# Nanobody variants against Dyadobacter immunity protein 53

The target is immunity protein 53 from Dyadobacter, and the binder is a 122-residue nanobody.

Target sequence: MTLPQTYLQTGWGDSVDDVDMEDVSWAISETIEMDDEHGVFWVGIFVGDFEVTLEAKKDLTVTGIFNEDEDENVEAKFANWIEIEELYKVFLTKDFDQVRATLKAR

Starting nanobody: QWQLVESGGGLVQAGGSLRLSCTASGFTIGVYAMGWYRQTAGNEREWVAFIATRNRTNYADSVKGRFTISRDNAKNTVYLQMNSLKPEDTAVYYCATNVFRKSNRRRNDYYWGQGTPVTVSS

Predicted complex (target, then binder):
């Protein structure tokens, strides 16, 4: 039994593995329609023995978790879902340096 | 083949506690949202709690403060600690996960256990 390389999980209890941008677009659409308590999703990517996570909330807050210790969390508020969707495209290419830089520049 | 097996149910007096277990085989629970549901005769299953990655949890209002969902990824097992039990908690308890298959995007891919009965006597 092996872990999938990527996963998406939602604040209302759904899961997807082997994530692509269709999955992210679906999660955005569903998150927009959720109440604030459940309006969140995240994507995880496993790189060797560690995991990088990118979480997006209904209020447009995005959080990147870049190590297992979670002491390198970077959080930013985005203007719209289009910008968040573009960040997930970069994230799925595994360019974590660019994702971190984008979050820090806000 | 994905399987979920619940255990730990039984008869308990009101005010008592039980811990339910749900062990998965065929998949790794750590990347899936896992839930507990319960059902009384003649009724639909009622959601109770879920746990997701990084131990993100949520609970039905009827059990908040009394029930705690947790998991042990090394044992591929999810737990439901049920405290301060009431007669209205009497039900068959089911563990489940909902996974969308990429090829068809159907929301009906729940994987269920067989259930473990809980009876709370007054």
């Amino acid at each position: 039994m092996t872990l999938p390389q990527t996963y998406l999980q939602t604040g209302w209890g759904d899961s997807v593995d082997d994530v692509d941008m269709e999955d992210v677009s679906w999660a955005i659409s569903e998150t927009i329609e959720m109440d604030d308590e459940h309006g969140v999703f995240w994507v995880g990517i496993f790189v060797g023995d560690f995991e990088v996570t990118l979480e997006a909330k209904k209020d447009l807050t995005v959080t990147g978790i870049f190590n297992e210790d979670e002491d390198e969390n970077v959080e930013a508020k985005f203007a719209n879902w289009i910008e968040i969707e573009e960040l997930y495209k970069v994230f799925l290419t595994k360019d974590f340096d660019q994702v971190r830089a984008t979050l820090k520049a806000r | 083949q994905w399987q979920l097996v619940e255990s730990g149910g039984g008869l308990v007096q009101a005010g008592g506690s039980l811990r339910l277990s749900c062990t998965a085989s065929g998949f790794t629970i750590g990347v899936y949202a896992m839930g507990w549901y319960r059902q009384t005769a003649g009724n639909e299953r009622e959601w109770v709690a879920f746990i997701a990655t990084r131990n993100r949890t949520n609970y039905a209002d009827s059990v908040k403060g009394r029930f705690t969902i947790s998991r042990d990824n090394a044992k591929n097992t999810v737990y439901l600690q049920m405290n301060s039990l009431k007669p209205e908690d009497t039900a068959v308890y089911y563990c489940a996960t909902n996974v969308f298959r990429k090829s068809n995007r159907r929301r009906n891919d729940y994987y269920w256990g067989q259930g473990t009965p809980v009876t709370v006597s007054s």

The site centres on the target's strands, where aromatic Y7, W42 and F46 lie among acidic residues such as D14, D17, E51 and E55. Numbering is sequential along each chain and follows no antibody scheme. Every structure and binding effect here is computed, not measured.

Each candidate modifies the parent sequence, the best design so far. Changes always refer to binder residues.

## 1. Candidate N98R

In CDR3, N98 hydrogen-bonds to target D14 and pairs backbones with target S15. The sequence containing N98R is predicted to bind more tightly and becomes the parent sequence.

Arginine keeps the backbone pairing and forms a salt bridge with D14, while binder V99 settles against S15. Matching the acid with a positive charge probably explains the gain.

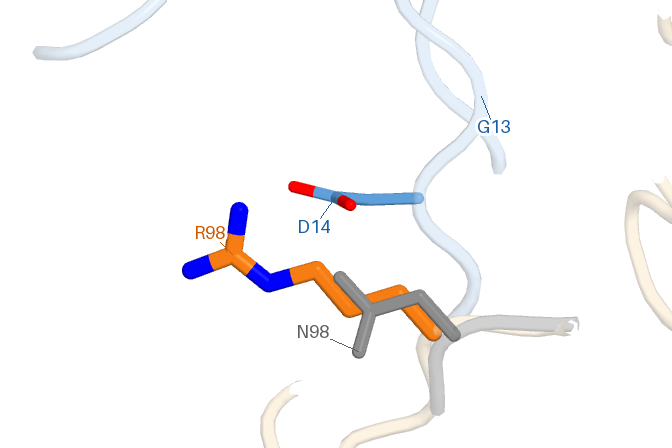
N98R beside target G13 and D14, with the old side chain gray, the new one orange and target residues blue. Only one of the repeated predictions is pictured each time, with dashes for its possible hydrogen bonds; some don't hold up in repeat predictions, and the text doesn't count them.

## 2. Candidate G26V, A52I, T53S

G26 in CDR1 grazes target M1. In CDR2, A52 rests on target W42, and T53 hydrogen-bonds to target Y7, Q9 and W42. Engineered into the parent sequence, these changes greatly loosen predicted binding.

V26 remains peripheral, I52 still meets W42, and S53 loses the side-chain bonds to Y7 and Q9. Isoleucine may be too bulky here, but no change is isolated.

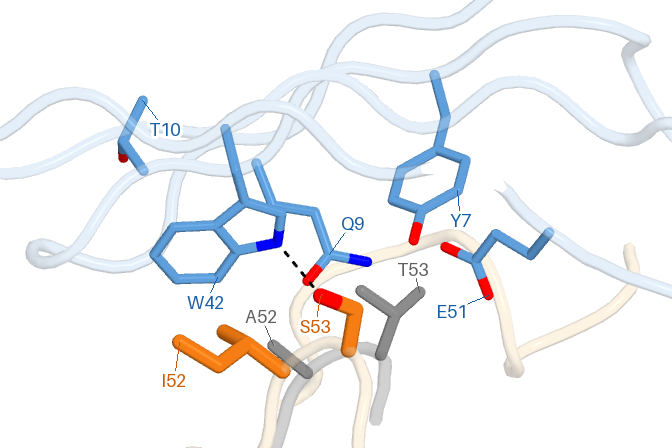
T53S and A52I with target Y7, Q9 and W42.

## 3. Candidate R98K, V99L, F100E

Along CDR3, R98 pairs with target D14, V99 touches target S15, and F100 lies against target D14, V16 and W26. This variant is predicted to be a far weaker binder.

Its position on the target is too uncertain to assign contacts. Glutamate near D14 could be repelled, although the other changes may contribute.

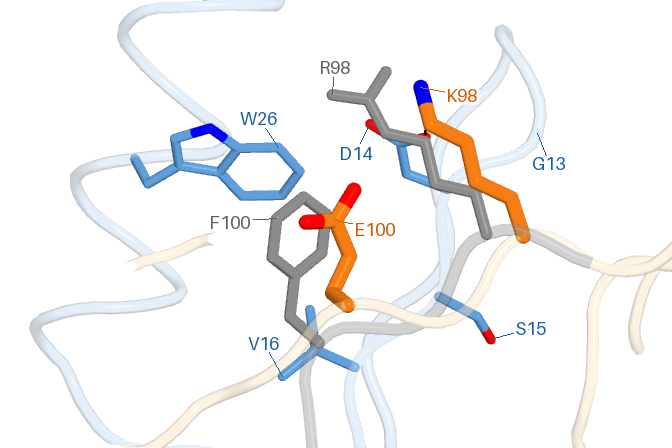
F100E and R98K with target D14, S15, V16 and W26.

## 4. Candidate R98I, K102T, R105H

In CDR3, R98 forms a salt bridge with target D14, as K102 does with target D20 and D23; R105 has no lasting contact. With these changes, the computed verdict is severe impairment.

No reliable bound arrangement emerges. Removing positive charge opposite an acidic surface is a plausible cause.

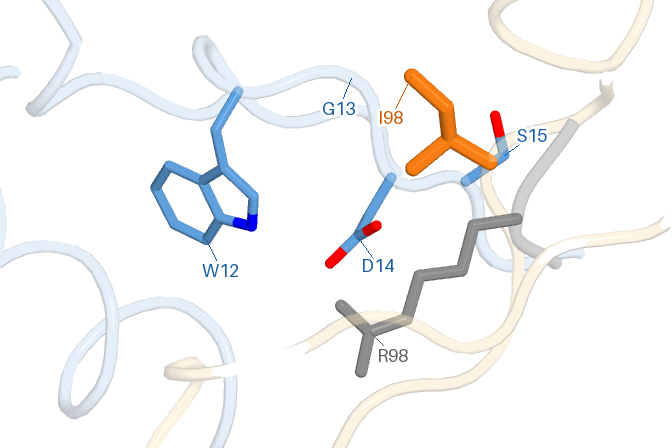
R98I laid onto the earlier design's pose, near target W12, G13, D14 and S15.

## 5. Candidate Y32R

Y32 in CDR1 lies against target S15 and D17 and hydrogen-bonds to D17. Of the parent sequence and Y32R, the better predicted binder is the parent, by far.

The variant cannot be placed with confidence. Despite the nearby acid, a flexible cation apparently cannot replace the ring and its hydroxyl.

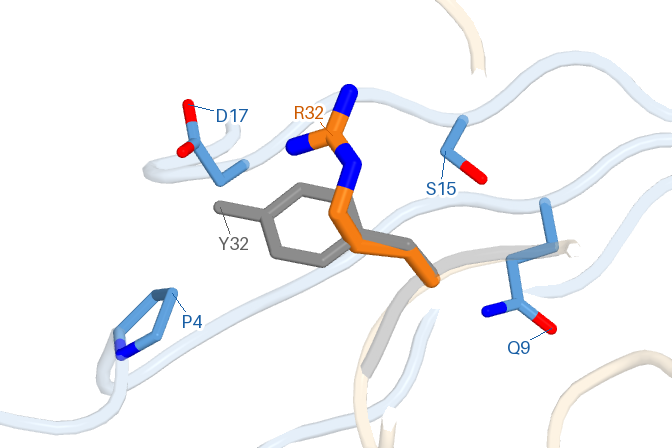
Y32R laid onto the earlier design's pose, near target Q9, S15 and D17.

## 6. Candidate R56Y

R56 in CDR2 rests on target W42 and forms a salt bridge with target E55. Predicted affinity is diminished with R56Y.

Tyrosine contacts target V40 and W42, but the salt bridge disappears, as does binder R54's bond to the backbone of target E51. In this parent sequence, the added packing seems insufficient compensation.

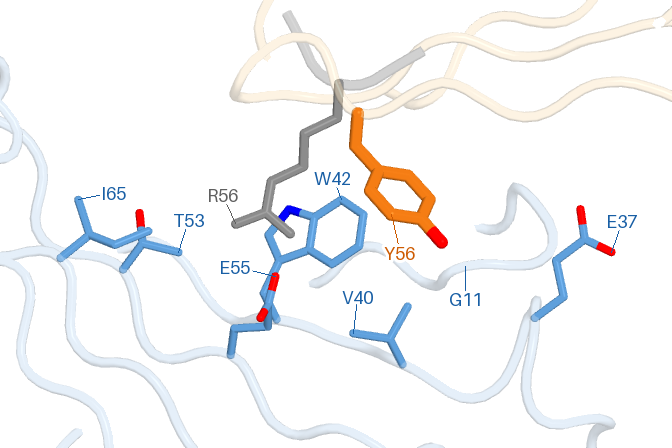
R56Y with target V40, W42 and E55.

## 7. Candidate G30R

G30 in CDR1 makes no persistent target contact. The sequence containing G30R binds more tightly in the model and is carried forward.

Arginine reaches target L3 and F46, while binder T28 leaves L3. The long side chain probably covers hydrophobic surface that glycine cannot.

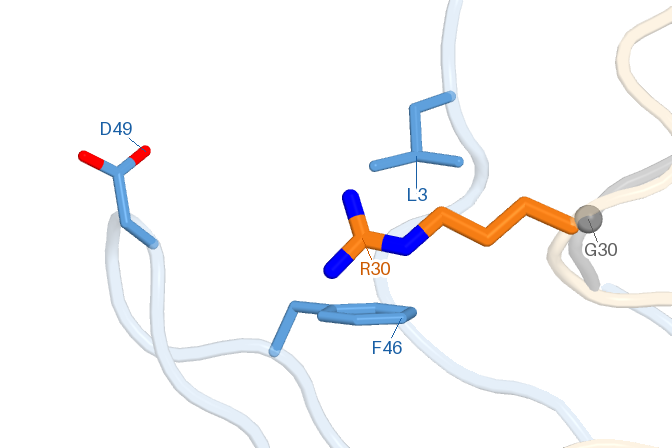
G30R with target L3, F46 and D49.

## 8. Candidate T53A

Binder T53 in CDR2 hydrogen-bonds to target Y7, Q9 and W42. Introduced into the parent sequence, T53A tightens predicted binding and is kept.

Alanine retains packing against Y7 and the backbone bond to Q9. Binder T28 regains target L3, and binder R54 bonds to the backbone of target N67. The hydroxyl's bonds may not repay the cost of burying it, so lost hydrogen bonds alone are unlikely to explain candidate 2.

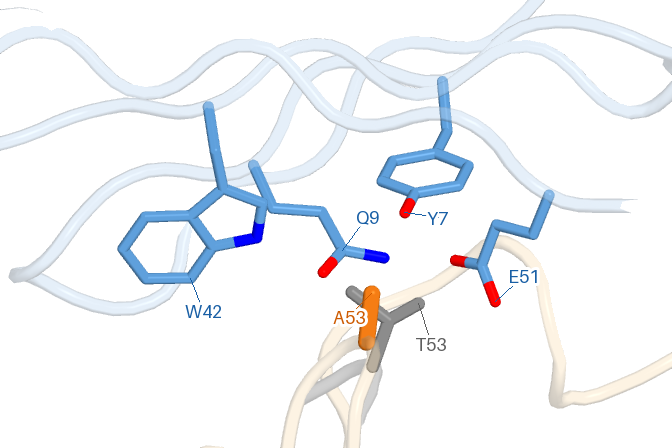
T53A with target Y7, Q9 and W42.

## 9. Candidate R98Y

Binder R98 holds target D14 by a salt bridge and target S15 through the backbone. As a variant of the parent sequence, R98Y is a much weaker predicted binder.

Tyrosine leans on D14 but loses both interactions, and binder K102 parts from target D23. The ring may displace CDR3 as well as removing its charge at this position.

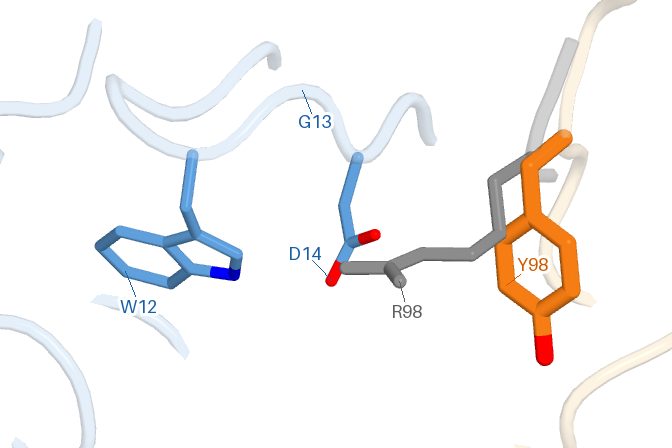
R98Y with target W12, G13 and D14.

## 10. Candidate R54K

R54 in CDR2 pairs with target E70, touches target I65, and hydrogen-bonds to target T53 and the backbones of E51 and N67. If R54K is introduced, binding is expected to suffer.

Lysine only brushes target E51, T53 and E68. Charge alone seems inadequate without arginine's broad, flat end group.

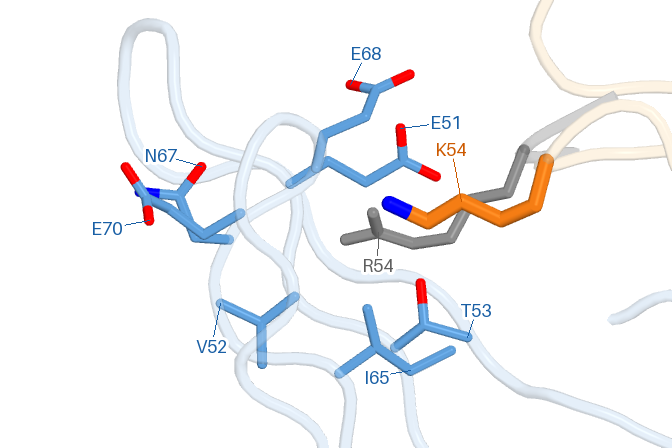
R54K with target E51, T53, I65, N67 and E70.

## 11. Candidate R30S

In the current parent sequence, binder R30 lies against target F46 and forms a salt bridge with target D49. Between the parent and R30S, the prediction favors the parent.

Serine makes only glancing contact with target L3 and Q9. Binder V31 gains L3 and binder R54 pairs with target E51, but these apparently cannot offset the lost reach.

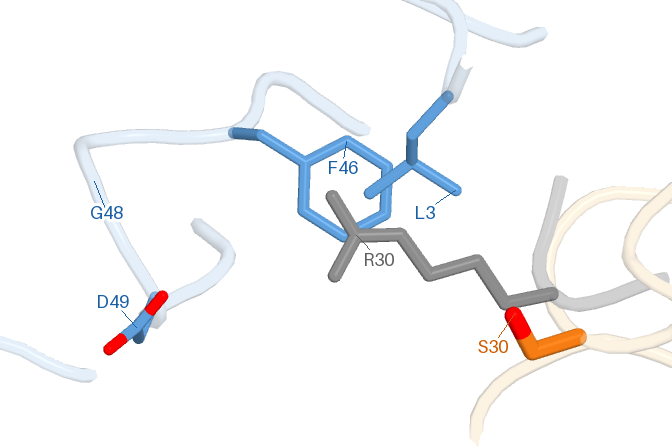
R30S with target L3, F46 and D49.

## 12. Candidate R30S, V31I, R98S

Binder R30 engages target F46 and D49, V31 nestles among target P4, Y7 and F46, and R98 pairs with target D14. With these changes, computed affinity falls below the parent's.

S30 has no stable partner, I31 keeps valine's contacts, and S98 hydrogen-bonds to D14 while retaining the backbone pairing with target S15. Binder R101 gains a salt bridge with target D17. Losing the arginines probably accounts for the decline; the effect of V31I is unresolved.

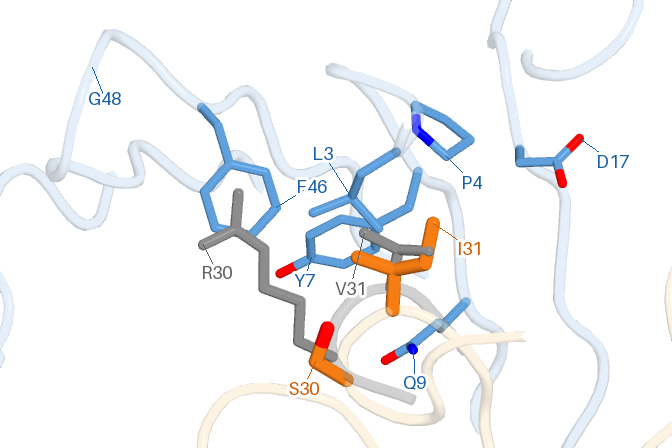
V31I and R30S with target P4, Y7, Q9 and F46.

## 13. Candidate R56L

Binder R56 spans target W42 and E55. The sequence containing R56L is predicted to bind more loosely.

Leucine touches target G11 and W42 but cannot pair with E55, a likely cost. Its CDR2 neighbours also shift toward W42, with A53 leaving target Y7 and R54 leaving target E51.

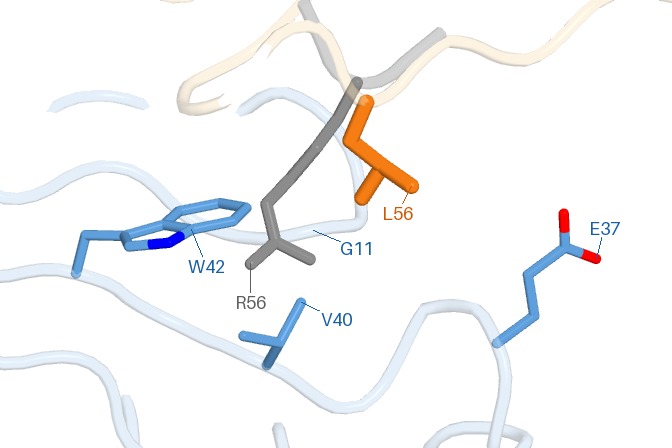
R56L with target G11, V40 and W42, the old binder laid onto the new pose.

## 14. Candidate N58I

N58 in CDR2 skims target G11, E37 and H38. Built into the parent sequence, N58I roughly preserves predicted binding and is not carried forward.

Isoleucine packs against G11 and H38, while binder D61 approaches target E37. Better packing and repulsion between the acids may cancel.

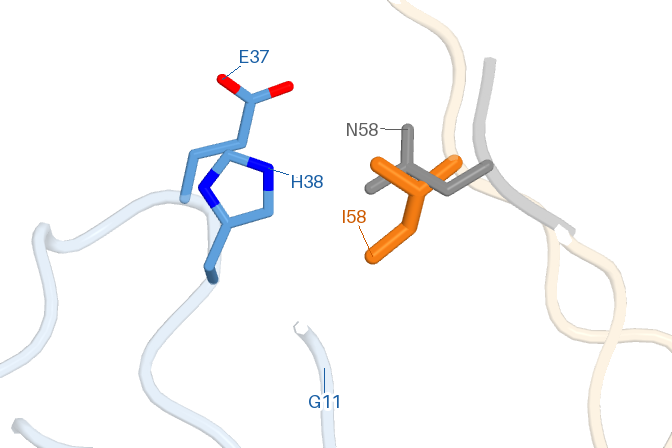
N58I with target G11, E37 and H38.

## 15. Candidate R56I

Binder R56 still rests on target W42 and pairs with target E55. R56I is modelled as a far weaker binder.

Isoleucine keeps only W42; binder T28 loses target L3, and binder R54 loses its bond to target N67. Branching near the backbone may compound the missing salt bridge, though the contacts do not clearly explain the size of the drop.

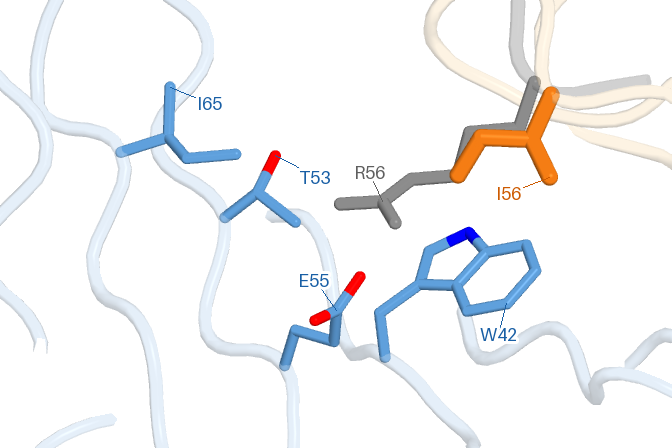
R56I with target W42, T53, E55 and I65.

## 16. Candidate R56Y, F100T, N108P

Binder R56 contacts target W42 and E55. In CDR3, F100 lies against target D14, V16 and W26, while N108 has no regular target partner. With all three changes, the predicted verdict is improvement, and this becomes the parent sequence.

Y56 covers target G11, V40 and W42 and bonds to the backbone of target E37. T100 hydrogen-bonds to D14 while keeping W26 and the backbone pairing with target S15. P108 makes no lasting contact.

Binder R54 takes over the E55 salt bridge, giving up target E51 and T53, which may help accommodate tyrosine. R56Y alone scores below an earlier parent, so context appears to matter and no single change earns the credit.

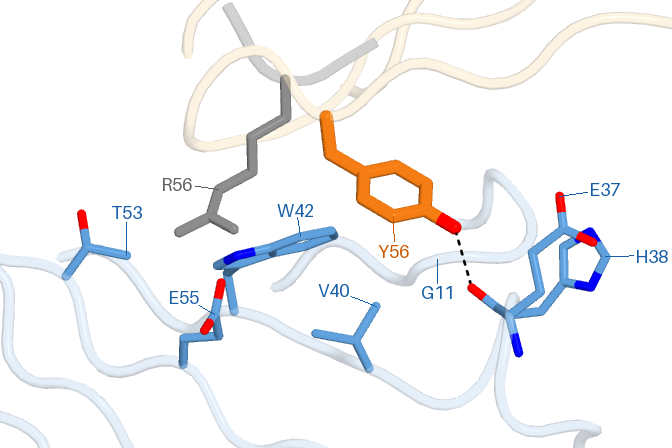
R56Y with target G11, E37, V40, W42 and E55.

## 17. Candidate R54Y

Binder R54 now lies against target W42 and I65 and pairs with target E55 and E70. Of the parent sequence and R54Y, neither is clearly the better predicted binder, so the parent stays.

Tyrosine keeps that packing and hydrogen-bonds to target T53, while binder A52 loses W42. A flat, polar-tipped side chain can apparently substitute for the salt bridges here.

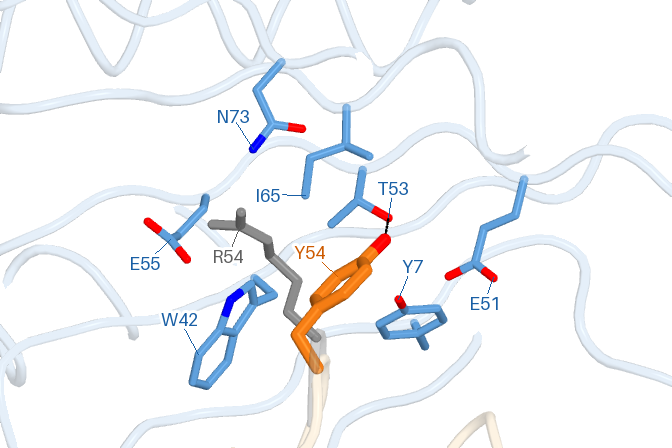
R54Y with target W42, T53, E55 and I65.

## 18. Candidate V31Y

V31 in CDR1 fits among target P4, Y7 and F46, its backbone bonded to target Q9. Predicted affinity is sharply diminished with V31Y.

Tyrosine trades Y7 for target L3 and keeps the other contacts, while binder K64 gains a salt bridge with target E37. The ring may be too large for valine's niche, but the contacts only partly explain the loss.

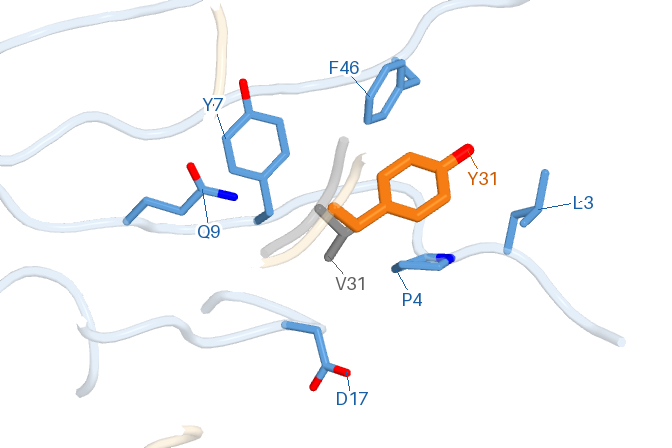
V31Y with target L3, P4, Y7 and F46.

## The resulting design

The best design is candidate 16, carrying G30R, T53A, R56Y, N98R, F100T and N108P. Its predicted binding is far better than the start's, and its interface is modelled with confidence.

Final sequence: QWQLVESGGGLVQAGGSLRLSCTASGFTIRVYAMGWYRQTAGNEREWVAFIAARNYTNYADSVKGRFTISRDNAKNTVYLQMNSLKPEDTAVYYCATRVTRKSNRRRPDYYWGQGTPVTVSS

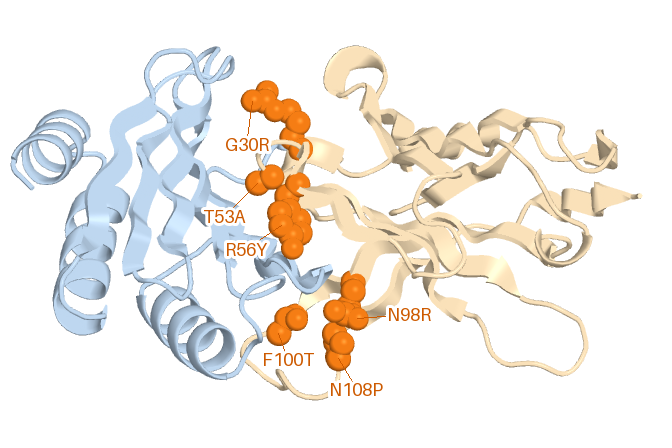
The whole final complex, with the target pale blue, the binder pale orange and side chains that differ from the start as orange spheres.

## What this target wants

In CDR3, the predictions favor backbone pairing with target S15 and positive side chains facing acids: R98 at target D14, and K102 at target D20 and D23. In CDR1, they favor long R30 and compact V31 against target F46, with Y32 beside target D17.

In CDR2, they favor small residues at 52 and 53, and arginine or tyrosine at 54. Position 56 prefers arginine among single changes, while tyrosine works in a combination where binder R54 pairs with target E55.

The predictions argue against tyrosine at binder 31 or 98, arginine at 32, lysine at 54, leucine or isoleucine at 56, and combinations that make CDR3 less positive.